The target was phage antitermination protein Q from Burkholderiaceae, or possibly one domain of it.

Target sequence: MRELKEALYGDDHIGSIESRLLRWGRVSRAGPDGLNPSDLREYELITRAWRRLAVPYREMIKMVYVWRVNREVICRRLHIRRSPVTFYDLELAAARRAIIAEIRKQLADAGF

Starting nanobody, numbered sequentially rather than by an antibody scheme: EVQLVESGGGLVQAGGSLRLSCVASGIDISDDSLAWYRQPPGNERDWVATISPFFTLYADSVKGRFTVSRDNAKNTLYLQMNSLEPEDTATYYCWDFDNGIWGQGTLVTVSS

Modelled complex:
């Protein structure tokens, strides 16, 4: 179990960003208290990236990962057509690409 | 000008109650994730409670004794603190996660 938790946080495969955002959301709900320095830096990095997103993407990421509300609520609050479901899937994919790009910018600006 | 201002702190005997307020100005906090933190004398800041439109969460040390709430019409966050103990002595801060803004703090002292 310990090594699986470490792999999820450090894994670079296709699901890596999803795991990172889910963890970020959990920390955002209950605060960063008790995080080791590496996990705190990760939380701060994603938070900075998230705050710089364009409003539609920022709200999508917040609702999915911090608020954990379902697709129906998200579509209603963000005025996304619920049918076909591909409208929601496209908006979520775009939001994920946007935060990935912003994370990369933050790392590049910091010299990484 | 954007700011959060806490009030309601003071000296209270153990077993007593206090209600803290955090009034936001310059921003609308209705859709924000908001939190209370506290910093005991000589210690680091600890998370107390979080409220958003879809959830509330409490640190284990305050569950059942503290209640976080909000009044969006007054743009105000509250913390009702009951059954206070000397260990609750701290400066209490409100935090707006969405905007990254701290209040200035209000001191709560619980005497034996």
């Amino acid at each position: 179990m310990r090594e699986l938790k470490e792999a999820l946080y450090g894994d670079d495969h296709i699901g890596s960003i999803e795991s990172r955002l889910l963890r970020w959301g959990r920390v955002s709900r209950a605060g960063p208290d008790g995080l080791n320095p590496s996990d705190l830096r990760e939380y701060e990095l994603i938070t900075r990236a998230w705050r710089r997103l364009a409003v539609p993407y920022r709200e999508m990421i917040k609702m999915v990962y911090v608020w954990r509300v379902n697709r129906e609520v998200i579509c209603r609050r963000l005025h996304i057509r619920r049918s076909p479901v591909t409208f929601y899937d496209l908006e979520l994919a775009a939001a994920r690409r946007a935060i990935i790009a912003e994370i990369r910018k933050q790392l590049a600006d910091a010299g990484f | 000008e954007v700011q959060l201002v806490e009030s309601g702190g003071g000296l209270v005997q153990a077993g007593g109650s206090l209600r803290l307020s955090c009034v936001a100005s310059g921003i609308d906090i209705s859709d924000d994730s908001l939190a209370w933190y506290r910093q005991p004398p000589g210690n680091e800041r600890d998370w107390v409670a979080t409220i958003s439109p879809f959830f509330t969460l409490y640190a284990d040390s305050v569950k059942g004794r503290f209640t976080v709430s909000r009044d969006n019409a007054k743009n105000t966050l509250y913390l009702q603190m009951n059954s206070l103990e000397p260990e609750d002595t701290a400066t209490y801060y409100c935090w707006d996660f969405d905007n990254g803004i701290w209040g200035q703090g209000t001191l709560v002292t619980v005497s034996s």

All structures and binding outcomes here were predicted by computation, and none was measured in an assay.

## Design 1: Ser52 to Phe

Ser52, in the binder's CDR2 loop, rested against the target's Trp67. Following the edit to Phe, the binder was predicted to bind far less tightly. No reliable bound structure emerged, so there were no new contacts to inspect. A phenyl ring probably needed more room than this spot offered. The starting nanobody remained the working design, the best so far and the basis for the next edit.

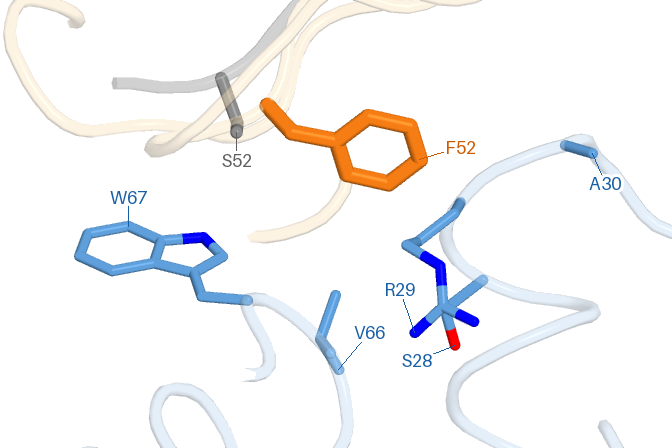
Ser52 to Phe, overlaid on the earlier pose near the target's Val66 and Trp67, with the old side chain gray, the new one orange and target residues blue. In every panel, a dashed line is a polar contact in that particular model; only those that persist from model to model count as bonds in the text.

## Design 2: Phe97 to Ile

Phe97, in CDR3, lay against the target's Trp24, Ser28 and Trp50, and its backbone hydrogen-bonded to Arg51. The computed call on Ile was much worse, and the edit was dropped. The binder could not be placed with confidence. Ile is hydrophobic too, but it branches right next to the backbone, a shape that may have suited this site poorly.

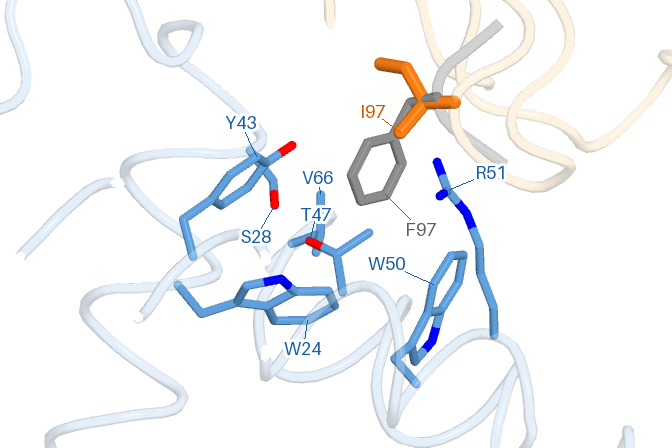
Phe97 to Ile, with the target's Trp24, Ser28, Trp50 and Arg51.

## Design 3: Gly100 to Lys

Gly100, in CDR3, only grazed the target's Arg51. With Lys there, predicted binding was far poorer, and the working design kept Gly. The model settled on no convincing complex. A positive charge near Arg51 may have been repelled, or the loop may have needed a backbone shape that glycine adopts most easily.

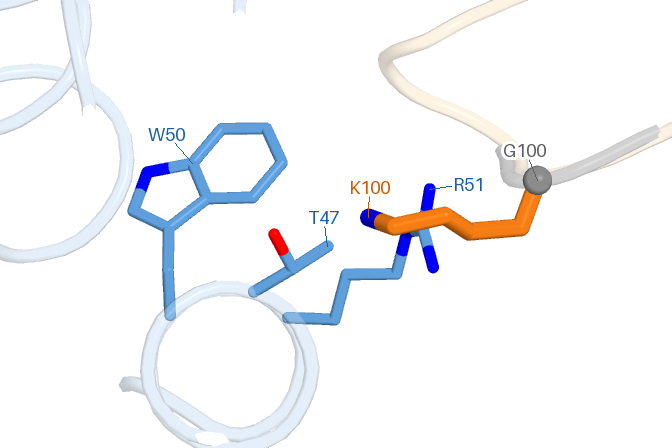
Gly100 to Lys, overlaid on the earlier pose near the target's Trp50 and Arg51.

## Design 4: Phe97 to Leu

This edit returned to the binder's Phe97, whose ring met the target's Trp24, Ser28 and Trp50. The binder bearing Leu performed about like the working design in the prediction, and Phe stayed. Leu kept the packing against Trp50 and the backbone hydrogen bond to Arg51, while losing Trp24 and Ser28. An aromatic ring was therefore not essential. Leu branches one carbon farther out than Ile, which may explain their different outcomes.

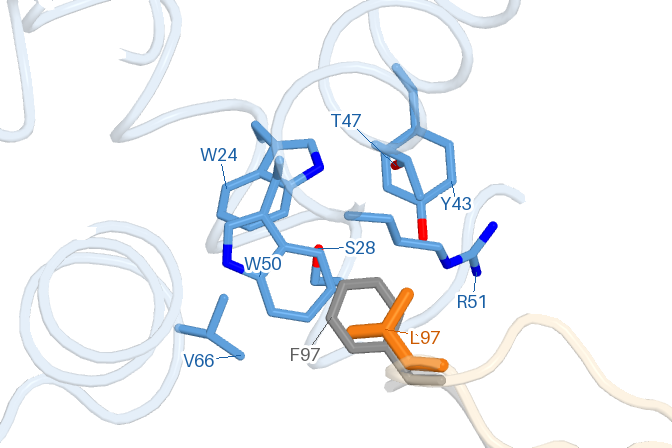
Phe97 to Leu, with the target's Trp24, Ser28, Trp50 and Arg51.

## Design 5: Thr50 to Gln

The binder's Thr50, in CDR2, leaned on the target's Arg29 and hydrogen-bonded to its backbone. Our model suggested that Gln greatly hindered recognition of the target, so Thr was retained. The bound arrangement was left uncertain. Gln can also form hydrogen bonds, but its polar group sits farther out and probably could not take the place of the short Thr hydroxyl.

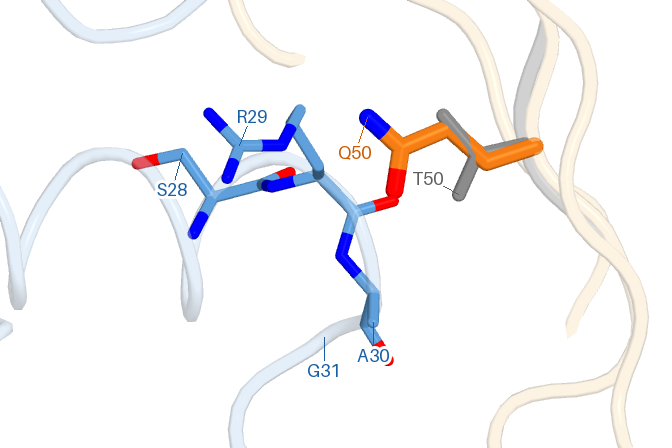
Thr50 to Gln, overlaid on the earlier pose by the target's Ser28, Arg29 and Ala30.

## Design 6: Leu57 to Pro

Leu57, in CDR2, also packed against the target's Arg29. Following the edit to Pro, the binder was expected to bind far less tightly, and the edit was discarded. No trustworthy pose was found. Proline restricts the backbone and lacks an amide hydrogen, so it may have distorted this stretch of the binder.

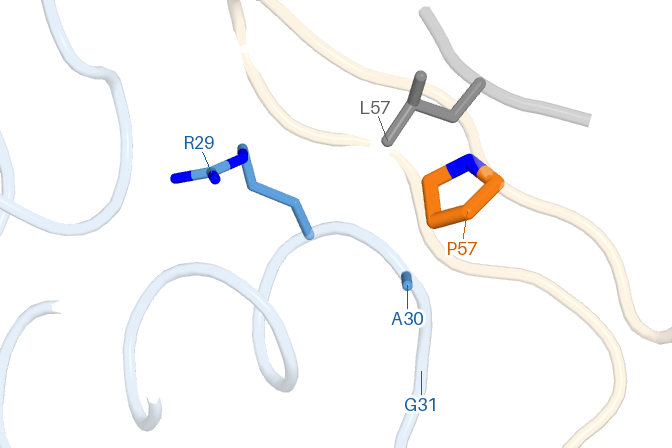
Leu57 to Pro, with the target's Arg29, Ala30 and Gly31.

## Design 7: Thr50 to Asp and Trp95 to Asp

The binder's Thr50 held the backbone of the target's Arg29, while Trp95, in CDR3, just brushed the target's Arg51. The computed call on the pair was much worse, and neither edit was kept. The complex could not be modelled reliably, and the edits could not be judged separately. Asp50 may have lacked the needed hydrogen-bond donor, while replacing Trp95 may have disturbed the nanobody's own packing.

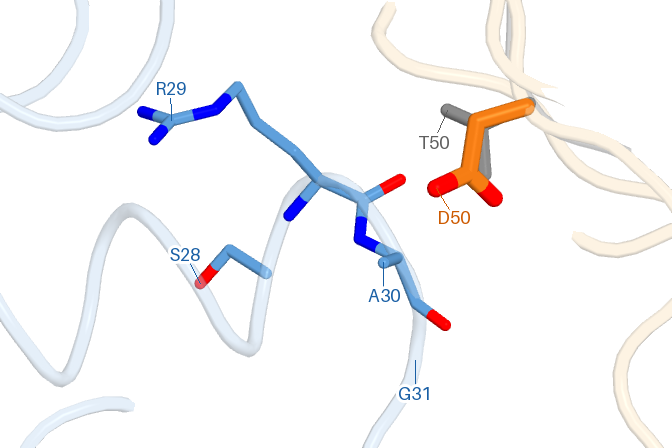
Thr50 to Asp, overlaid on the earlier pose by the target's Arg29 and Ala30.

## Design 8: Asp98 to Trp

Asp98, in CDR3, formed a salt bridge with the target's Lys62, touched Trp50 and made a backbone hydrogen bond to Arg51. With Trp in its place, binding was predicted to be far poorer, so Asp stayed. No dependable pose resulted. Trp removed the charge that paired with Lys62 and added considerable bulk, and either could have been responsible.

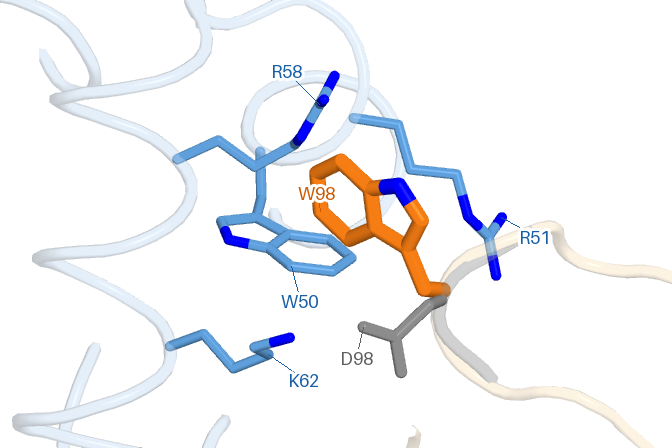
Asp98 to Trp, overlaid on the earlier pose among the target's Trp50, Arg51 and Lys62.

## Design 9: Ser52 to Ile

The binder's Ser52 sat against the target's Trp67. The binder bearing Ile plainly underperformed the working design in the prediction and was set aside. Ile52 still touched Trp67, but the binder's Phe55 no longer did. As with Phe at position 52, extra bulk seemed to be the trouble, here gaining no new partner and costing a neighbor its contact.

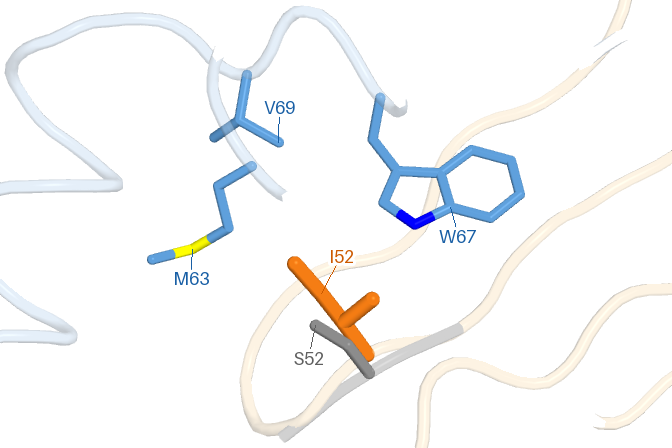
Ser52 to Ile near the target's Met63, Trp67 and Val69, with the old binder overlaid on the new pose.

## Design 10: Leu57 to Glu

The binder's Leu57 offered a hydrophobic side chain to the target's Arg29. Our model suggested that Glu enhanced recognition, and this became the working design. Glu57 itself hardly touched Arg29, but the binder's Tyr37 now met the target's Pro32, and its Phe55 reached Val66. Attraction between opposite charges can act without close contact, so that, the small gains in packing, or both may have helped.

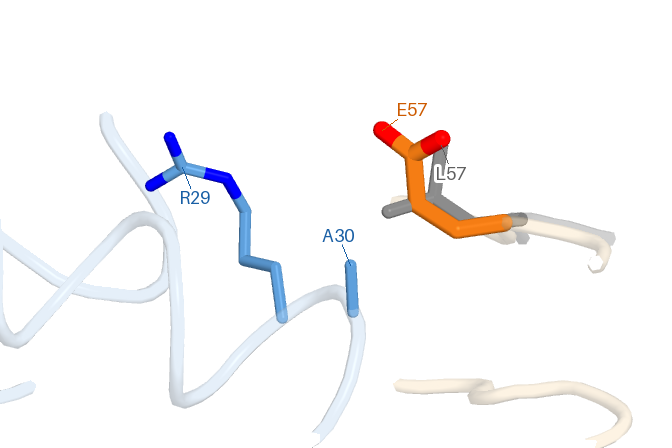
Leu57 to Glu, with the target's Arg29 and Ala30.

## Design 11: Phe55 to Leu and Phe97 to Leu

The binder's Phe55, in CDR2, lay against the target's Arg29, Val66 and Trp67, and its Phe97 against Trp24, Ser28 and Trp50. Following both edits, the binder was predicted to bind far less tightly, and both rings were retained. No credible complex emerged. Because Leu97 alone had been tolerated before Glu57 was added, suspicion fell on the loss of Phe55, although the combination could also have been at fault.

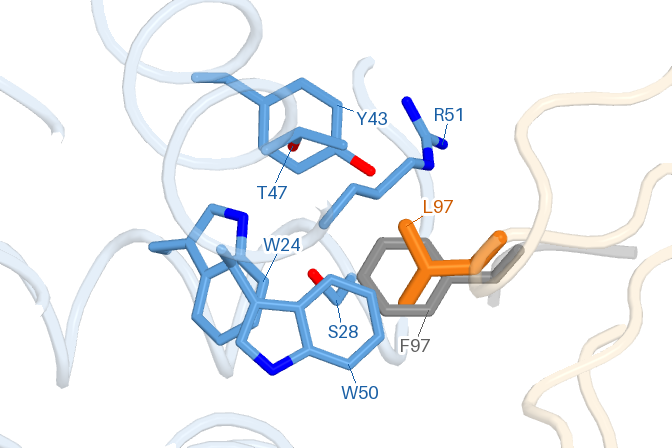
Phe97 to Leu, one of the two edits, with the target's Trp24, Ser28 and Trp50.

## Design 12: Asp31 to Gly

The binder's Asp31, in CDR1, formed a salt bridge with the target's Arg77 and a backbone hydrogen bond to Lys62. The computed call on Gly was much worse, and the edit was not adopted. The backbone bond survived, but no side chain remained to meet Arg77. Losing that polar contact was the likely cost, perhaps along with a more flexible loop.

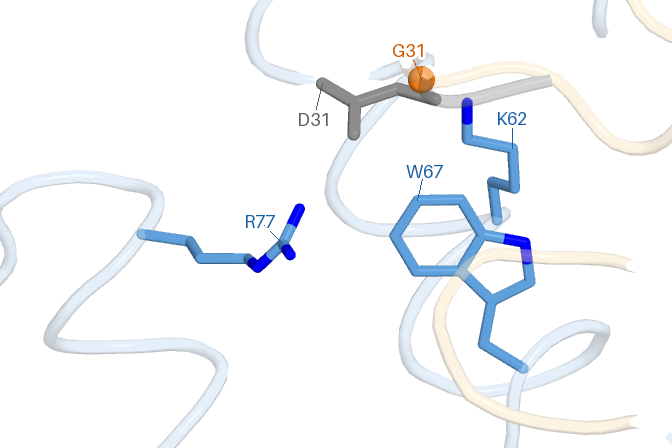
Asp31 to Gly, with the target's Lys62, Trp67 and Arg77.

## Design 13: Gly100 to Arg

The binder's Gly100 made only glancing contact with the target's Arg51. With Arg there, predicted binding was far poorer, and Gly stayed. The model gave no reliable placement. Arg and Lys are both long and positive, so their similar outcomes could not distinguish charge repulsion from a need for glycine.

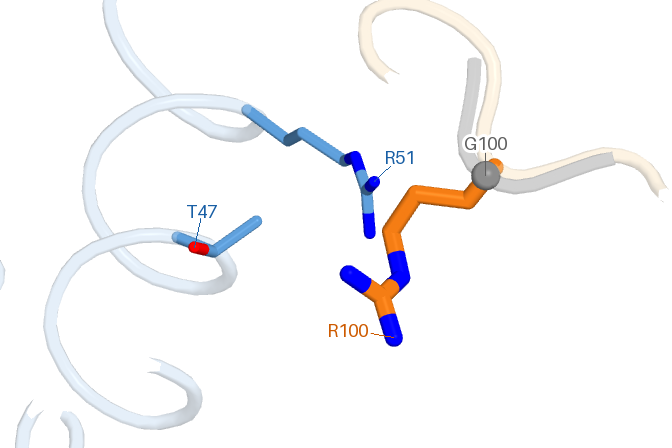
Gly100 to Arg, overlaid on the earlier pose by the target's Thr47 and Arg51.

## Design 14: Pro53 to Val

Pro53, in CDR2, packed against the target's Trp67. The binder bearing Val fell far below the working design in the prediction and was dropped. Val still touched Trp67, the binder's Ser52 switched from packing against that residue to hydrogen-bonding with it, and its Asp98 gained a backbone hydrogen bond to the target's Arg58. These contacts did not explain the result. Proline's rigidity may have helped hold the loop in shape.

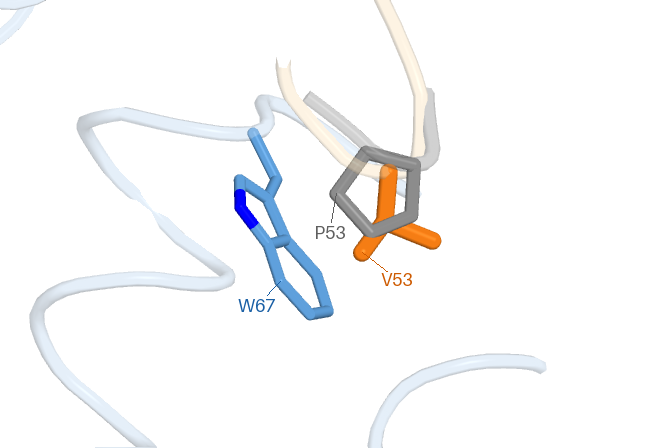
Pro53 to Val, with the target's Trp67.

## Design 15: Pro53 to Lys and Asn99 to Pro

The binder's Pro53 rested on the target's Trp67, while Asn99, in CDR3, scarcely reached the target's Arg51. Our model suggested that the pair greatly hindered recognition, and neither edit was carried forward. No pose could be trusted. Removing Pro53 might have been enough, given the result with Val, but a new proline could also have strained CDR3.

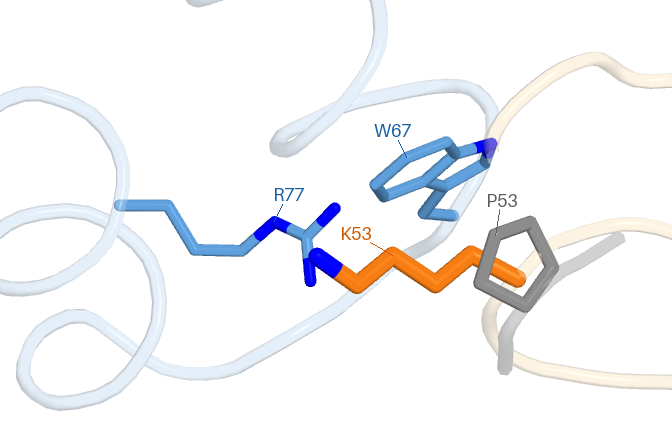
Pro53 to Lys, overlaid on the earlier pose near the target's Trp67 and Arg77.

## Design 16: Ser33 to Arg

The binder's Ser33, in CDR1, had hydrogen-bonded to the target's Trp67 at the start, but in the current model only skimmed Val66 and Trp67. Following the edit to Arg, the binder was expected to bind far less tightly, so Ser was kept. Yet Arg33 hydrogen-bonded to the target's Ser28 and packed against Ser28, Trp50 and Val66, while the binder's Asp98 gained packing against Lys62. More contacts did not mean a better prediction, possibly because they enclosed a positive charge near the target's Lys62.

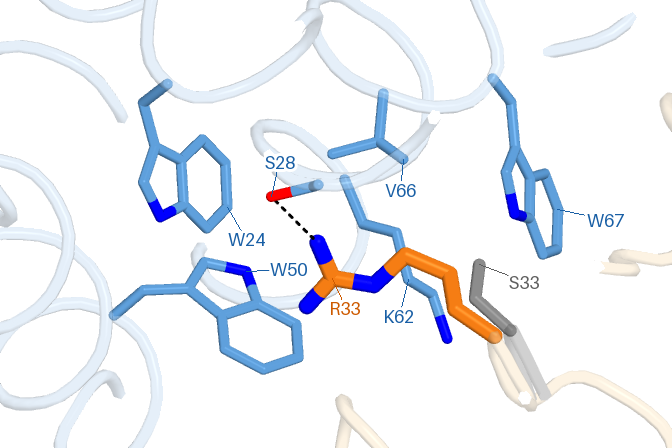
Ser33 to Arg, among the target's Ser28, Trp50, Lys62 and Val66.

## Design 17: Phe97 to Trp

The binder's Phe97 lay against the target's Trp24, Ser28 and Trp50, with its backbone bonded to Arg51. The computed call on Trp was better, and it joined Glu57 in the working design. Trp97 kept those contacts, reached the target's Val66 and hydrogen-bonded to Tyr43, although the binder's Tyr37 lost touch with Pro32. The larger indole probably filled the site more fully, and its ring NH offered a hydrogen-bond donor that Phe, Leu and Ile side chains lack.

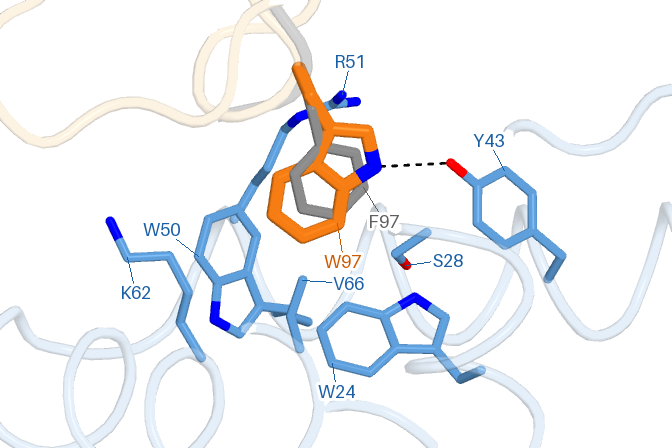
Phe97 to Trp, among the target's Trp24, Ser28, Tyr43, Trp50 and Val66.

## Design 18: Ser52 to Gly and Phe54 to Gly

The binder's Ser52 touched the target's Trp67, and Phe54, also in CDR2, spread across Trp67, Val69, Val73 and Arg77. With both replaced by Gly, predicted binding was far poorer, and the edits were discarded. No convincing bound structure remained. Losing the ring's broad packing was a plausible cause, but two glycines could also have loosened the loop, and neither edit was tested alone.

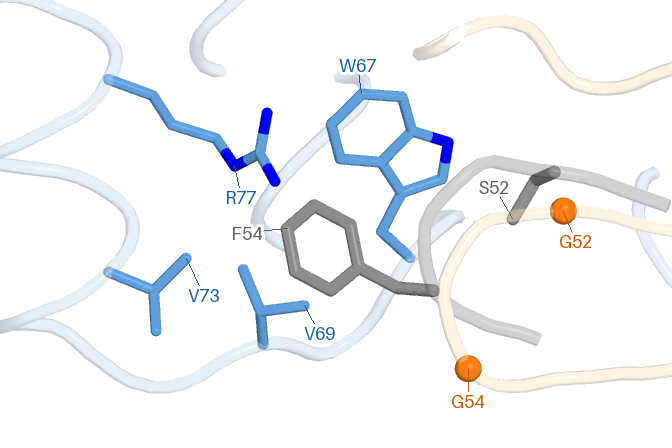
Phe54 to Gly and Ser52 to Gly, with the target's Trp67, Val69, Val73 and Arg77.

## Design 19: Asp31 to Asn and Ser33 to Thr

The binder's Asp31 paired with the target's Arg77 and bonded through its backbone to Lys62, while its Ser33 again hydrogen-bonded to Trp67. The binder bearing both edits outperformed the working design in the prediction and replaced it. Asn31 kept the backbone bond and met Arg77 through a hydrogen bond, and Thr33 kept the bond to Trp67. A charge at position 31 was thus dispensable in this setting. The contacts did not explain the gain, and neither edit could be credited alone.

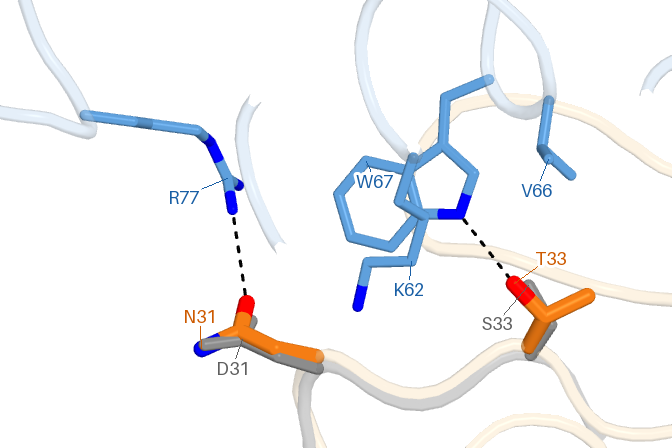
Asp31 to Asn and Ser33 to Thr, with the target's Lys62, Val66, Trp67 and Arg77.

## The final design

Design 19 was the best overall, carrying Asp31 to Asn, Ser33 to Thr, Leu57 to Glu and Phe97 to Trp. It was predicted to bind far better than the starting nanobody, with a confidently modelled interface.

Final sequence: EVQLVESGGGLVQAGGSLRLSCVASGIDISNDTLAWYRQPPGNERDWVATISPFFTEYADSVKGRFTVSRDNAKNTLYLQMNSLEPEDTATYYCWDWDNGIWGQGTLVTVSS

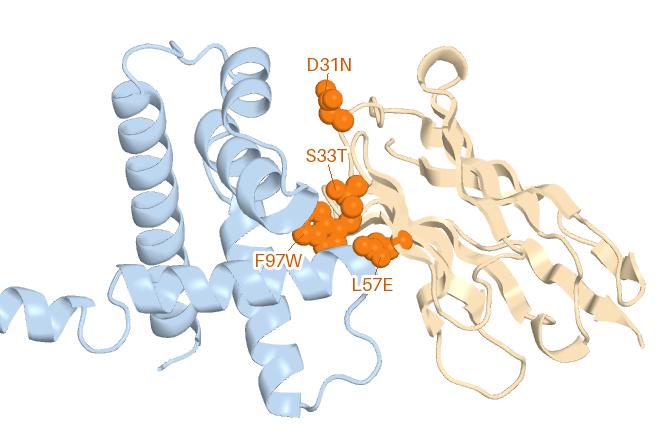
The final complex, with the target pale blue, the binder pale orange and the side chains that differ from the start as orange spheres.

## What the target wanted

The predictions favored large hydrophobic side chains on two mostly helical patches. In one, the binder's Trp97 packed against the target's Trp24, Ser28, Trp50, Lys62 and Val66 and hydrogen-bonded to Tyr43. Leu could stand in for Phe there, but Ile could not, and Trp did best. In the other, the binder's Phe54 and Phe55 gathered around the target's Trp67, supported by a small Ser52 and a rigid Pro53. The two rings were only ever replaced alongside other edits, so their individual importance was less certain.

Around these patches, the predictions favored acidic or neutral polar partners for the target's positive residues. The binder's Asp98 paired with Lys62, its Asn31 hydrogen-bonded to Arg77, and its Glu57 formed a salt bridge with Arg29 in the final model. Short hydroxyl side chains suited binder positions 33 and 50, bonding to the target's Trp67 and Arg29 backbone, respectively. The framework's Trp47, never edited, held the target's Ala30, Gly31 and Asp33.

The predictions disfavored long positive side chains at binder positions 33 and 100, added bulk at 50, 52 and 98, proline at 57, replacement of Pro53, and loss of the polar side chain at 31.